Nanobody substitutions against a thioredoxin family protein

The target is a thioredoxin family protein from Arcobacteraceae: MYKILLILILLLSNLFSNNIPNNISWYHSYDKALITAQKEKKNLMLFIASSKNNNSNEILKQYFINQDYIEYINKKFISVLITIEHKTSYPIELFYTTSFPSIFFVSYEDESYLTHPIYKFNSKEEFLNILYSIDLKTK

The starting binder is a nanobody (VHH): QLQLVESGGGLVQAGGSMRLSCAASGSIRNSLSGWHRQAPGKQRELVAAIFGDITNYDDSVKGRFTISRDNTKNTVYLQMNSLKVEDTAVYYCARQLGPSRGNLYWGQGTQVTVSS

A model of the two together, with the target as the first chain:
Amino acid sequence: MYKILLILILLLSNLFSNNIPNNISWYHSYDKALITAQKEKKNLMLFIASSKNNNSNEILKQYFINQDYIEYINKKFISVLITIEHKTSYPIELFYTTSFPSIFFVSYEDESYLTHPIYKFNSKEEFLNILYSIDLKTK
Amino acid sequence: QLQLVESGGGLVQAGGSMRLSCAASGSIRNSLSGWHRQAPGKQRELVAAIFGDITNYDDSVKGRFTISRDNTKNTVYLQMNSLKVEDTAVYYCARQLGPSRGNLYWGQGTQVTVSS
Repeated sequence: MYKILLILILLLSNLFSNNIPNNISWYHSYDKALITAQKEKKNLMLFIASSKNNNSNEILKQYFINQDYIEYINKKFISVLITIEHKTSYPIELFYTTSFPSIFFVSYEDESYLTHPIYKFNSKEEFLNILYSIDLKTK
Repeated sequence: QLQLVESGGGLVQAGGSMRLSCAASGSIRNSLSGWHRQAPGKQRELVAAIFGDITNYDDSVKGRFTISRDNTKNTVYLQMNSLKVEDTAVYYCARQLGPSRGNLYWGQGTQVTVSS
């Protein structure tokens, strides 16, 4: 009897996972994202894109659309998408990169950088290892 | 409070070389270090940035300028080679511990003048 219940629980879990939108919950304003990050005690993941650069869109599609780790990212981070050409959505001086896209990780506690930025997207495994290393360092 | 001290600026002929230094008053782990410049009548612009061992350069200086750091001295360098008159500016070092303005620190600037 408990095996049938466990199977039903697993089946219900799969159904809920399949019906949940598999997209990052993007903020488009650093300041608004920080308010939520501090309230929820979640670190920030900042994706810095350029509208003049097709690689930003390709990486967004490849890494952040319909991936099995999206729920993990939404649970552990407040995610911010910054388009560098939209200068009013962030202080331009604070994200000095000539590489697009790039990803920065920021502490909700003091807004310090948690690790080096990601400038190259070699593999999803490498990306996930960086996310896990941040999670392990923050209690 | 982190303090930044720039040195190494001055007058140089076109085609010459110059090295700028930016010493910090404390150890900074996980920080973005950069050099910016401001020519007369222009906005301040990023020249080069370094985070860990990863470097980024503005296209106008790529191949001529090299940013580096010495962690034992808490110092960031800008080696400027093949200098052009259009490189004339006040050069500012910046150290950024995070994206907030409270985490951004500036030096007072050093003049670089490239004469023809």

The site lies mostly in target loops, around Glu93 to Ser99 and Asp110 to Tyr119, with Phe104 and Val106 in strand and Tyr30 and Lys137 in helices. It mixes aromatic side chains, acidic groups and accessible backbone. Structures and outcomes here all come from computer modelling, with nothing measured. Residues are numbered sequentially along each chain, without an antibody scheme, and each design is compared with the incumbent, the best so far.

1. Q: What happens when binder Phe51, in CDR2, changes to Gln? A: The design scores below the starting nanobody, which remains the incumbent. Phe51 lies against target Tyr113, Thr115, His116 and Pro117. The variant cannot be placed reliably, but a flexible amide is probably a poor replacement for a ring on this largely aromatic patch.

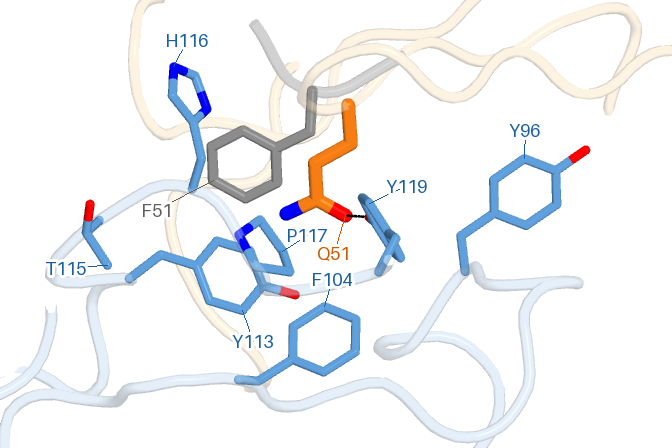
Binder Phe51 to Gln, with the old side chain gray, the new one orange, and target residues including Tyr113, His116 and Pro117 blue. Each close-up shows one of several predicted models, with close polar atoms joined by dashes; the text follows the consensus of the predictions, so the two can differ.

2. Q: How does Leu32 to Thr, in CDR1, fare? A: It scores level with the incumbent and is not kept. Leu32 rests on target Tyr96, whereas the shorter Thr only grazes target Tyr113. New contacts may compensate: binder Ala49 meets target Tyr96, and binder Asn30 meets target Tyr113.

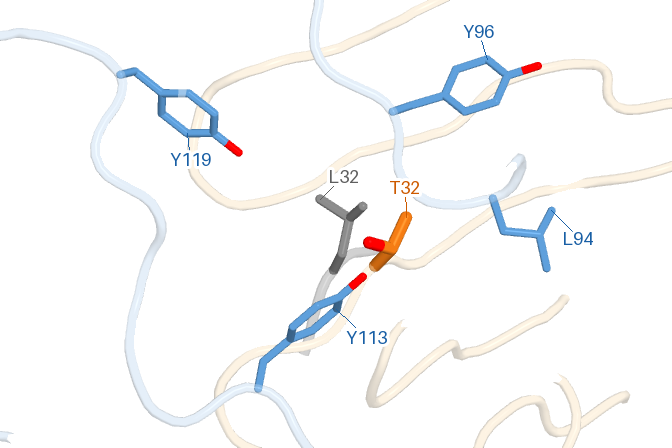
Binder Leu32 to Thr, near target Tyr96 and Tyr113.

3. Q: What about Asn56 to Val in CDR2 with Pro99 to Lys in CDR3? A: The pair scores far below the incumbent. Asn56 hydrogen bonds to target Thr98, and Pro99 nestles among target Tyr30, Phe95, Val106 and Tyr113. No dependable pose emerges. Either removing the amide or putting a charge into a hydrophobic pocket could be responsible.

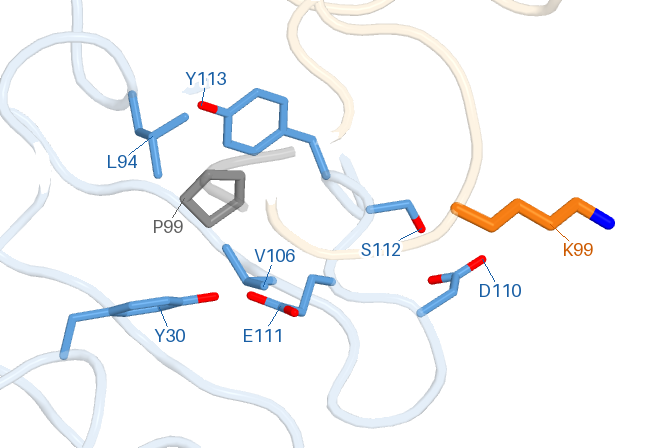
Binder Pro99 to Lys, overlaid on the earlier pose, with target Tyr30, Val106 and Tyr113.

4. Q: What follows from Gln96 to Arg and Gly98 to Arg, both in CDR3? A: This design falls far below the incumbent. Gln96 hydrogen bonds to the target's Leu94 backbone and Tyr113, while Gly98 brushes target Glu111, Ser112 and Tyr113. The new arrangement is uncertain; despite the acidic groups nearby, there may be no room for two long side chains.

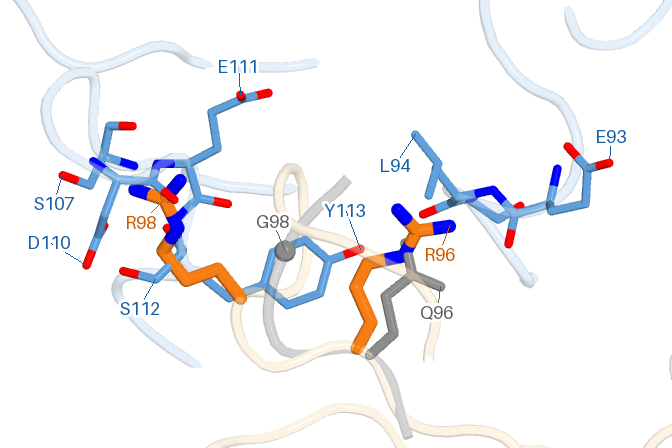
Binder Gln96 to Arg and Gly98 to Arg, overlaid on the earlier pose, with target Leu94, Glu111 and Tyr113.

5. Q: And Gly98 to Met on its own? A: It scores far below the incumbent. The model finds no convincing placement, but Met is uncharged, so charge is not the explanation. Glycine probably lets CDR3 pass close to target Glu111 through Tyr113, or permits a backbone shape that other residues resist.

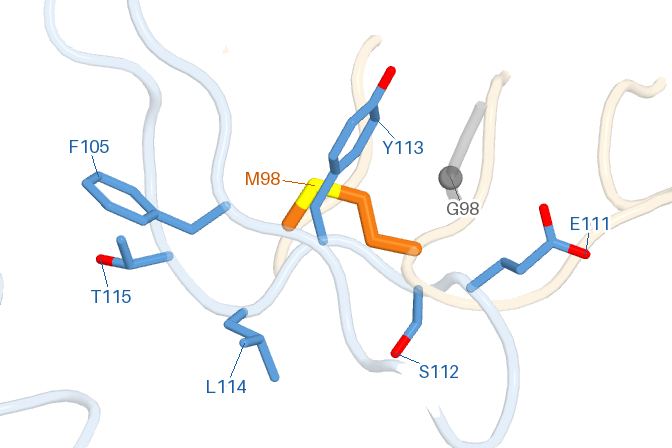
Binder Gly98 to Met, overlaid on the earlier pose, with target Glu111, Ser112 and Tyr113.

6. Q: How does Gly98 to Met do alongside Asn56 to Thr? A: Again the result is far below the incumbent, with no trustworthy pose. Thr could in principle hydrogen bond to target Thr98 as Asn does, but its effect cannot be read here, since Met98 alone already brings a large drop.

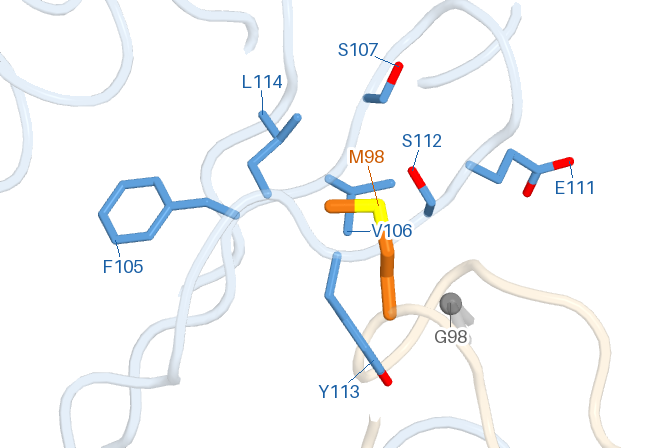
Binder Gly98 to Met, overlaid on the earlier pose, with target Val106, Ser112 and Tyr113.

7. Q: Where does Ile54 to Leu in CDR2 with Ser100 to Leu in CDR3 land? A: It scores below the incumbent. Ile54 touches target Tyr119 and Ser100 touches target Glu111; the replacements cannot be located with confidence. A greasy side chain may suit the glutamate less than a small polar one, though the two substitutions are not separated.

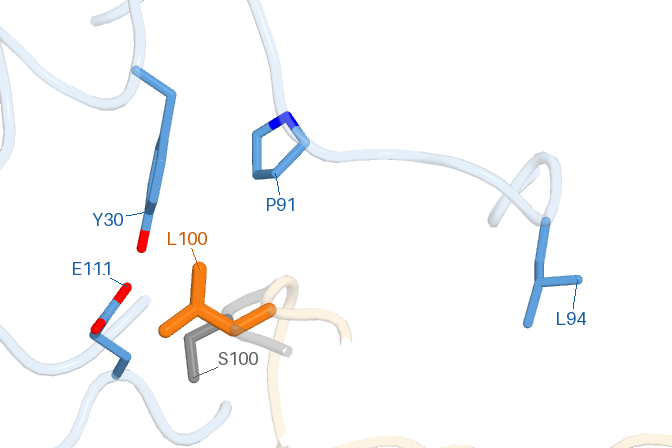
Binder Ser100 to Leu, near target Pro91, Leu94 and Glu111.

8. Q: What does Pro99 to Ala do? A: It scores above the incumbent and takes its place. Ala keeps contact with target Tyr30 and Val106, gives up Phe95 and Tyr113, and forms a backbone hydrogen bond with target Glu111. Unlike proline, alanine has a backbone NH to donate, which may help. Elsewhere, binder Asn56 gains bonds to the target's Thr98 backbone and Ser99, while binder Asn103 loses its bond to the target's Glu111 backbone.

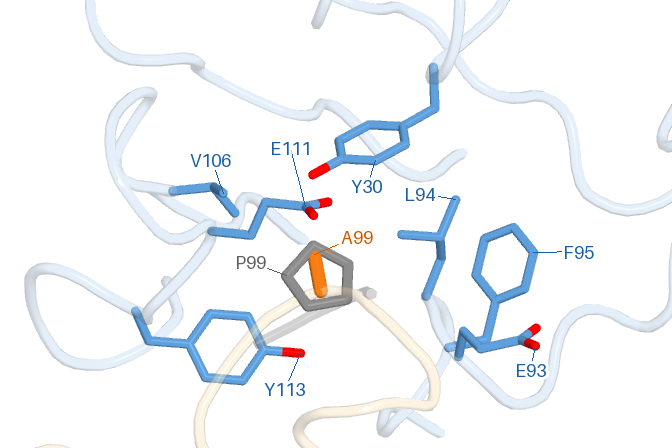
Binder Pro99 to Ala, among target Tyr30, Phe95, Val106 and Glu111.

9. Q: With Ala99 in place, what comes of Asn30 to Phe and Leu32 to Pro in CDR1? A: The design scores far below the incumbent. Asn30 only skims target Tyr113, whereas Phe reaches target Thr115 and His116. Pro32 retains target Tyr96 and Tyr113 but loses Pro117. Binder Leu46 also leaves target Thr97 and Thr98, and binder Ile54 leaves target His116, suggesting that the pair unsettles packing beyond CDR1.

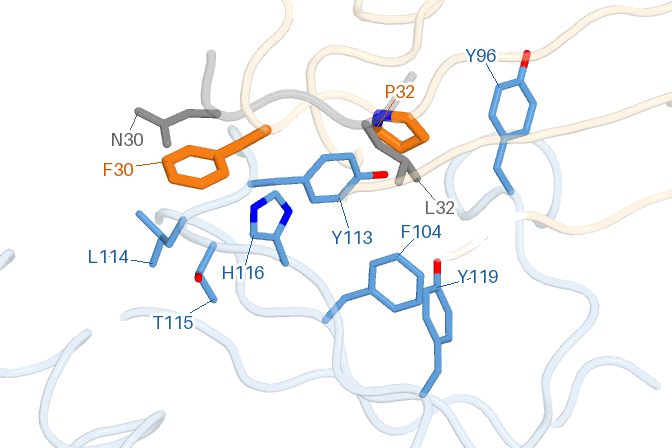
Binder Asn30 to Phe and Leu32 to Pro, with target Tyr96, Tyr113, Thr115 and His116.

10. Q: What if Asn30 to Phe is paired with Ile54 to Leu? A: This scores above the incumbent, and both substitutions are carried forward. The pose shifts, with Phe30 spreading along target Tyr113 through His116, and Leu54 holding target Tyr119 while trading His116 for Ser99. Binder Phe51 gains contact with target Phe104 and a backbone hydrogen bond to target Tyr119. The broader packing plausibly outweighs some lost contacts and the approach of binder Arg29 to the similarly charged target Lys137. Neither substitution can claim the gain alone.

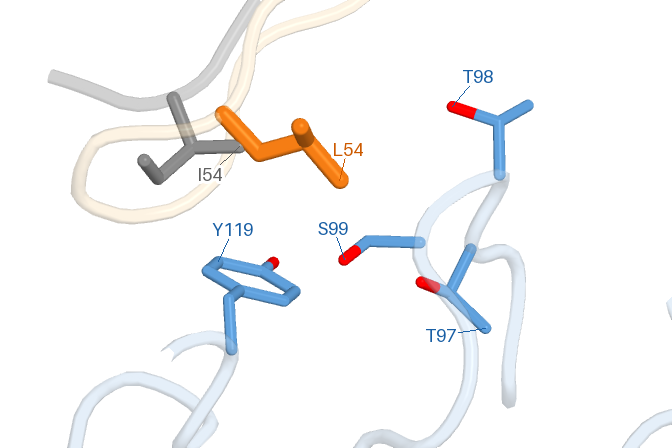
Binder Ile54 to Leu, with the old binder overlaid on the new pose, near target Ser99 and Tyr119.

11. Q: How do Leu54 to Tyr and, in CDR3, Leu97 to Lys compare? A: Together they score below the incumbent. Tyr54 keeps target Tyr119 but loses Ser99, while Lys97 preserves the backbone bond to target Tyr113. Binder Phe30 loses target Tyr113, and binder Phe51 its bond to target Tyr119. The larger ring or the added charge may disturb the seating.

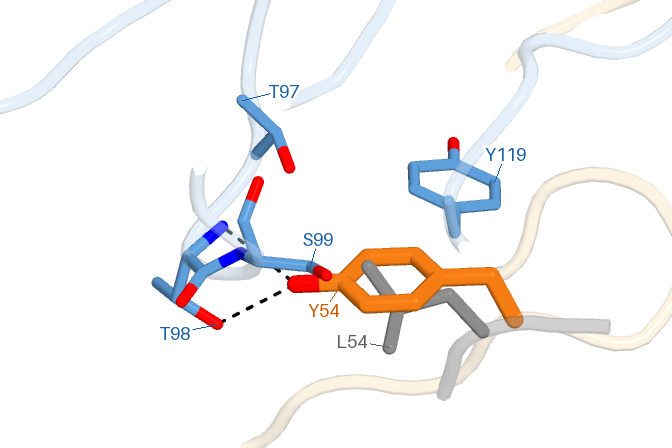
Binder Leu54 to Tyr, near target Ser99 and Tyr119.

12. Q: What happens now with Ala99 to Pro, the original residue? A: It scores about even with the incumbent, so Ala stays. Ala's contact with target Phe95 and backbone bond to Glu111 give way to packing against target Tyr30, Leu94, Val106 and Tyr113. Binder Asn103 regains a hydrogen bond, while binder Phe51, Asn56 and Gln96 lose bonds. In this setting, fuller packing seems to balance the lost bonding.

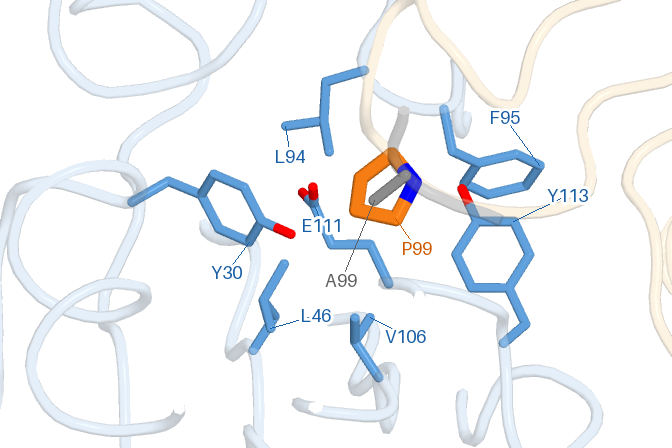
Binder Ala99 to Pro, among target Tyr30, Leu94, Val106 and Tyr113.

13. Q: And Leu32 to Pro together with Ala99 to Pro? A: The result is roughly a tie, and the incumbent stands. Pro32 keeps target Tyr96 and adds Tyr113. Pro99 sits against target Tyr30, Leu46, Val106 and Tyr113, with a backbone bond to target Glu93. Proline at binder position 32 is tolerated here, so the large drop in design 9 probably depends on the surrounding sequence.

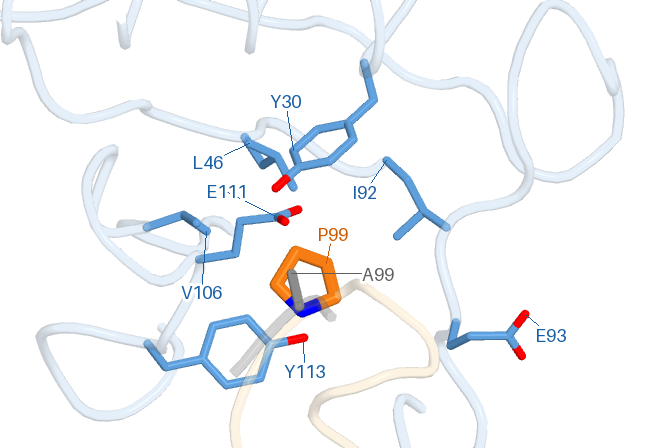
Binder Ala99 to Pro, with target Tyr30, Leu46, Glu93 and Val106.

14. Q: What is the effect of Phe30 to Trp with Phe51 to Asn? A: The design scores below the incumbent. Trp30 covers much the same target stretch as Phe, exchanging Leu114 for Pro117. Asn51 touches and hydrogen bonds to target Tyr119 but abandons Phe104, Tyr113, His116 and Pro117. Losing the ring is a likely cost, as in design 1, although Trp may contribute.

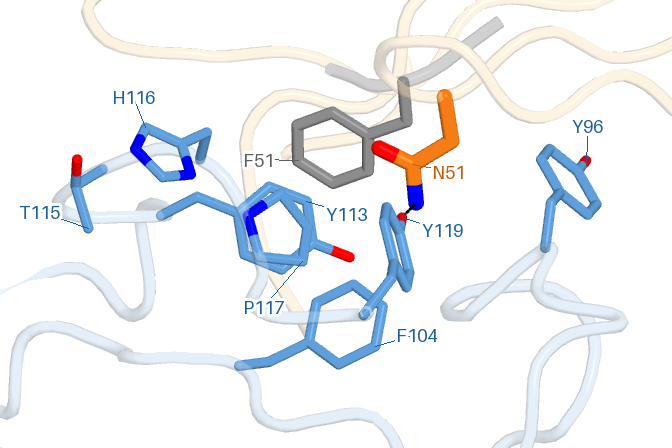
Binder Phe51 to Asn, with target Phe104, Tyr113, Pro117 and Tyr119.

15. Q: What about Thr55 to Pro in CDR2 with Ala99 to Pro? A: The pair scores above the incumbent and replaces it. Pro99 gives up the backbone bond to target Glu111 and fills the pocket of target Tyr30, Phe95, Val106 and Tyr113. Since Ala99 to Pro alone scores level, Pro55 appears to make the difference in this combination. Contacts do not explain why, as neither Thr55 nor Pro55 steadily touches the target; proline may stiffen CDR2 in a useful shape.

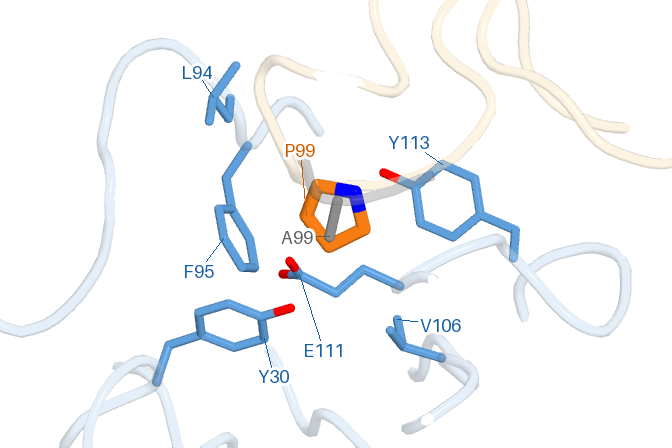
Binder Ala99 to Pro, among target Tyr30, Phe95, Val106 and Tyr113.

16. Q: Where does Phe30 to Asn with Leu97 to Lys leave the design? A: It scores far below the incumbent. Phe30's packing along target Tyr113 through His116 dwindles to glancing contact. Lys97 keeps the backbone bond to target Tyr113, but binder Phe51 loses its bond to target Tyr119. The missing aromatic surface probably matters, though Lys97, also present in design 11, may share the blame.

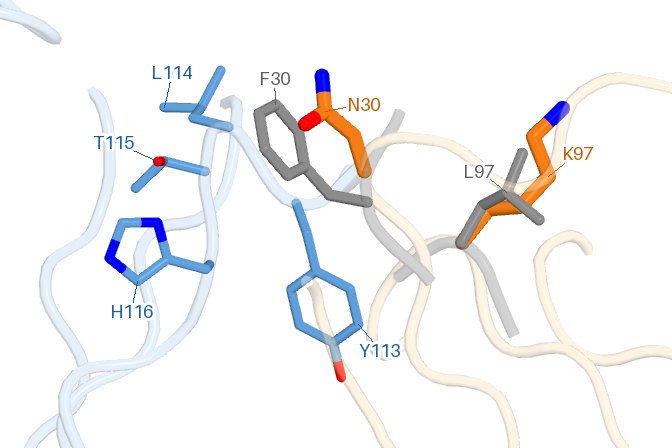
Binder Phe30 to Asn and Leu97 to Lys, with target Tyr113, Leu114, Thr115 and His116.

17. Q: How does Leu54 to Ile with Pro99 to Val fare? A: It comes in below the incumbent. Ile54 keeps target Tyr119 but loses Ser99, and binder Phe51 again loses its bond to target Tyr119. Val99 retains proline's pocket contacts and adds packing and a backbone bond with target Glu111. The visible losses point toward CDR2, but neither substitution is isolated.

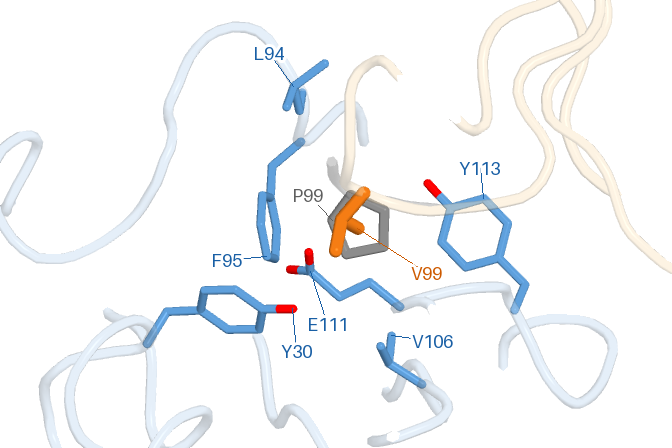
Binder Pro99 to Val, among target Tyr30, Phe95, Val106 and Glu111.

The best overall is design 15, which scores far above the start and has a moderately confident predicted interface. It carries Asn30 to Phe, Ile54 to Leu and Thr55 to Pro, with binder position 99 back at proline.

Its sequence is: QLQLVESGGGLVQAGGSMRLSCAASGSIRFSLSGWHRQAPGKQRELVAAIFGDLPNYDDSVKGRFTISRDNTKNTVYLQMNSLKVEDTAVYYCARQLGPSRGNLYWGQGTQVTVSS

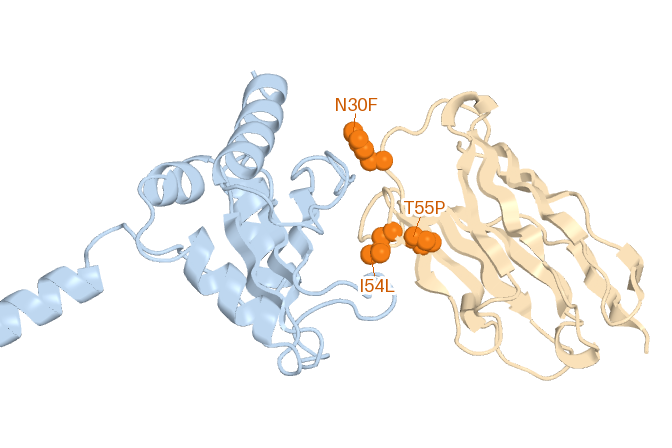
The final complex, with the target pale blue, the binder pale orange and the side chains that differ from the start as orange spheres.

What does this target want from a binder? The predictions favor aromatic rings at binder positions 30 and 51, covering the target loop from Tyr113 to Pro117. In CDR2 they favor Leu54, in company with Phe30, against target Ser99 and Tyr119, followed by Pro55 and a hydrogen-bonding Asn56. Binder Leu32, Leu46 and Ala49 give target Tyr96 a hydrophobic surround, although position 32 accepts Thr or Pro in some settings.

In CDR3, the favored design keeps Gly98 and a compact nonpolar residue at 99, Pro or Ala according to context, for the pocket by target Tyr30 and Val106. Modelled hydrogen bonds tie binder Gln96, Leu97 and Asn103 to the target backbone, and binder Arg101, never varied, forms a salt bridge with target Glu93.

The predictions argue most directly against bulk at binder position 98 and a polar amide at 51. Arg96, Lys97, Lys99, Tyr54 and Leu100 in the binder also deserve caution, though each is seen only alongside another substitution.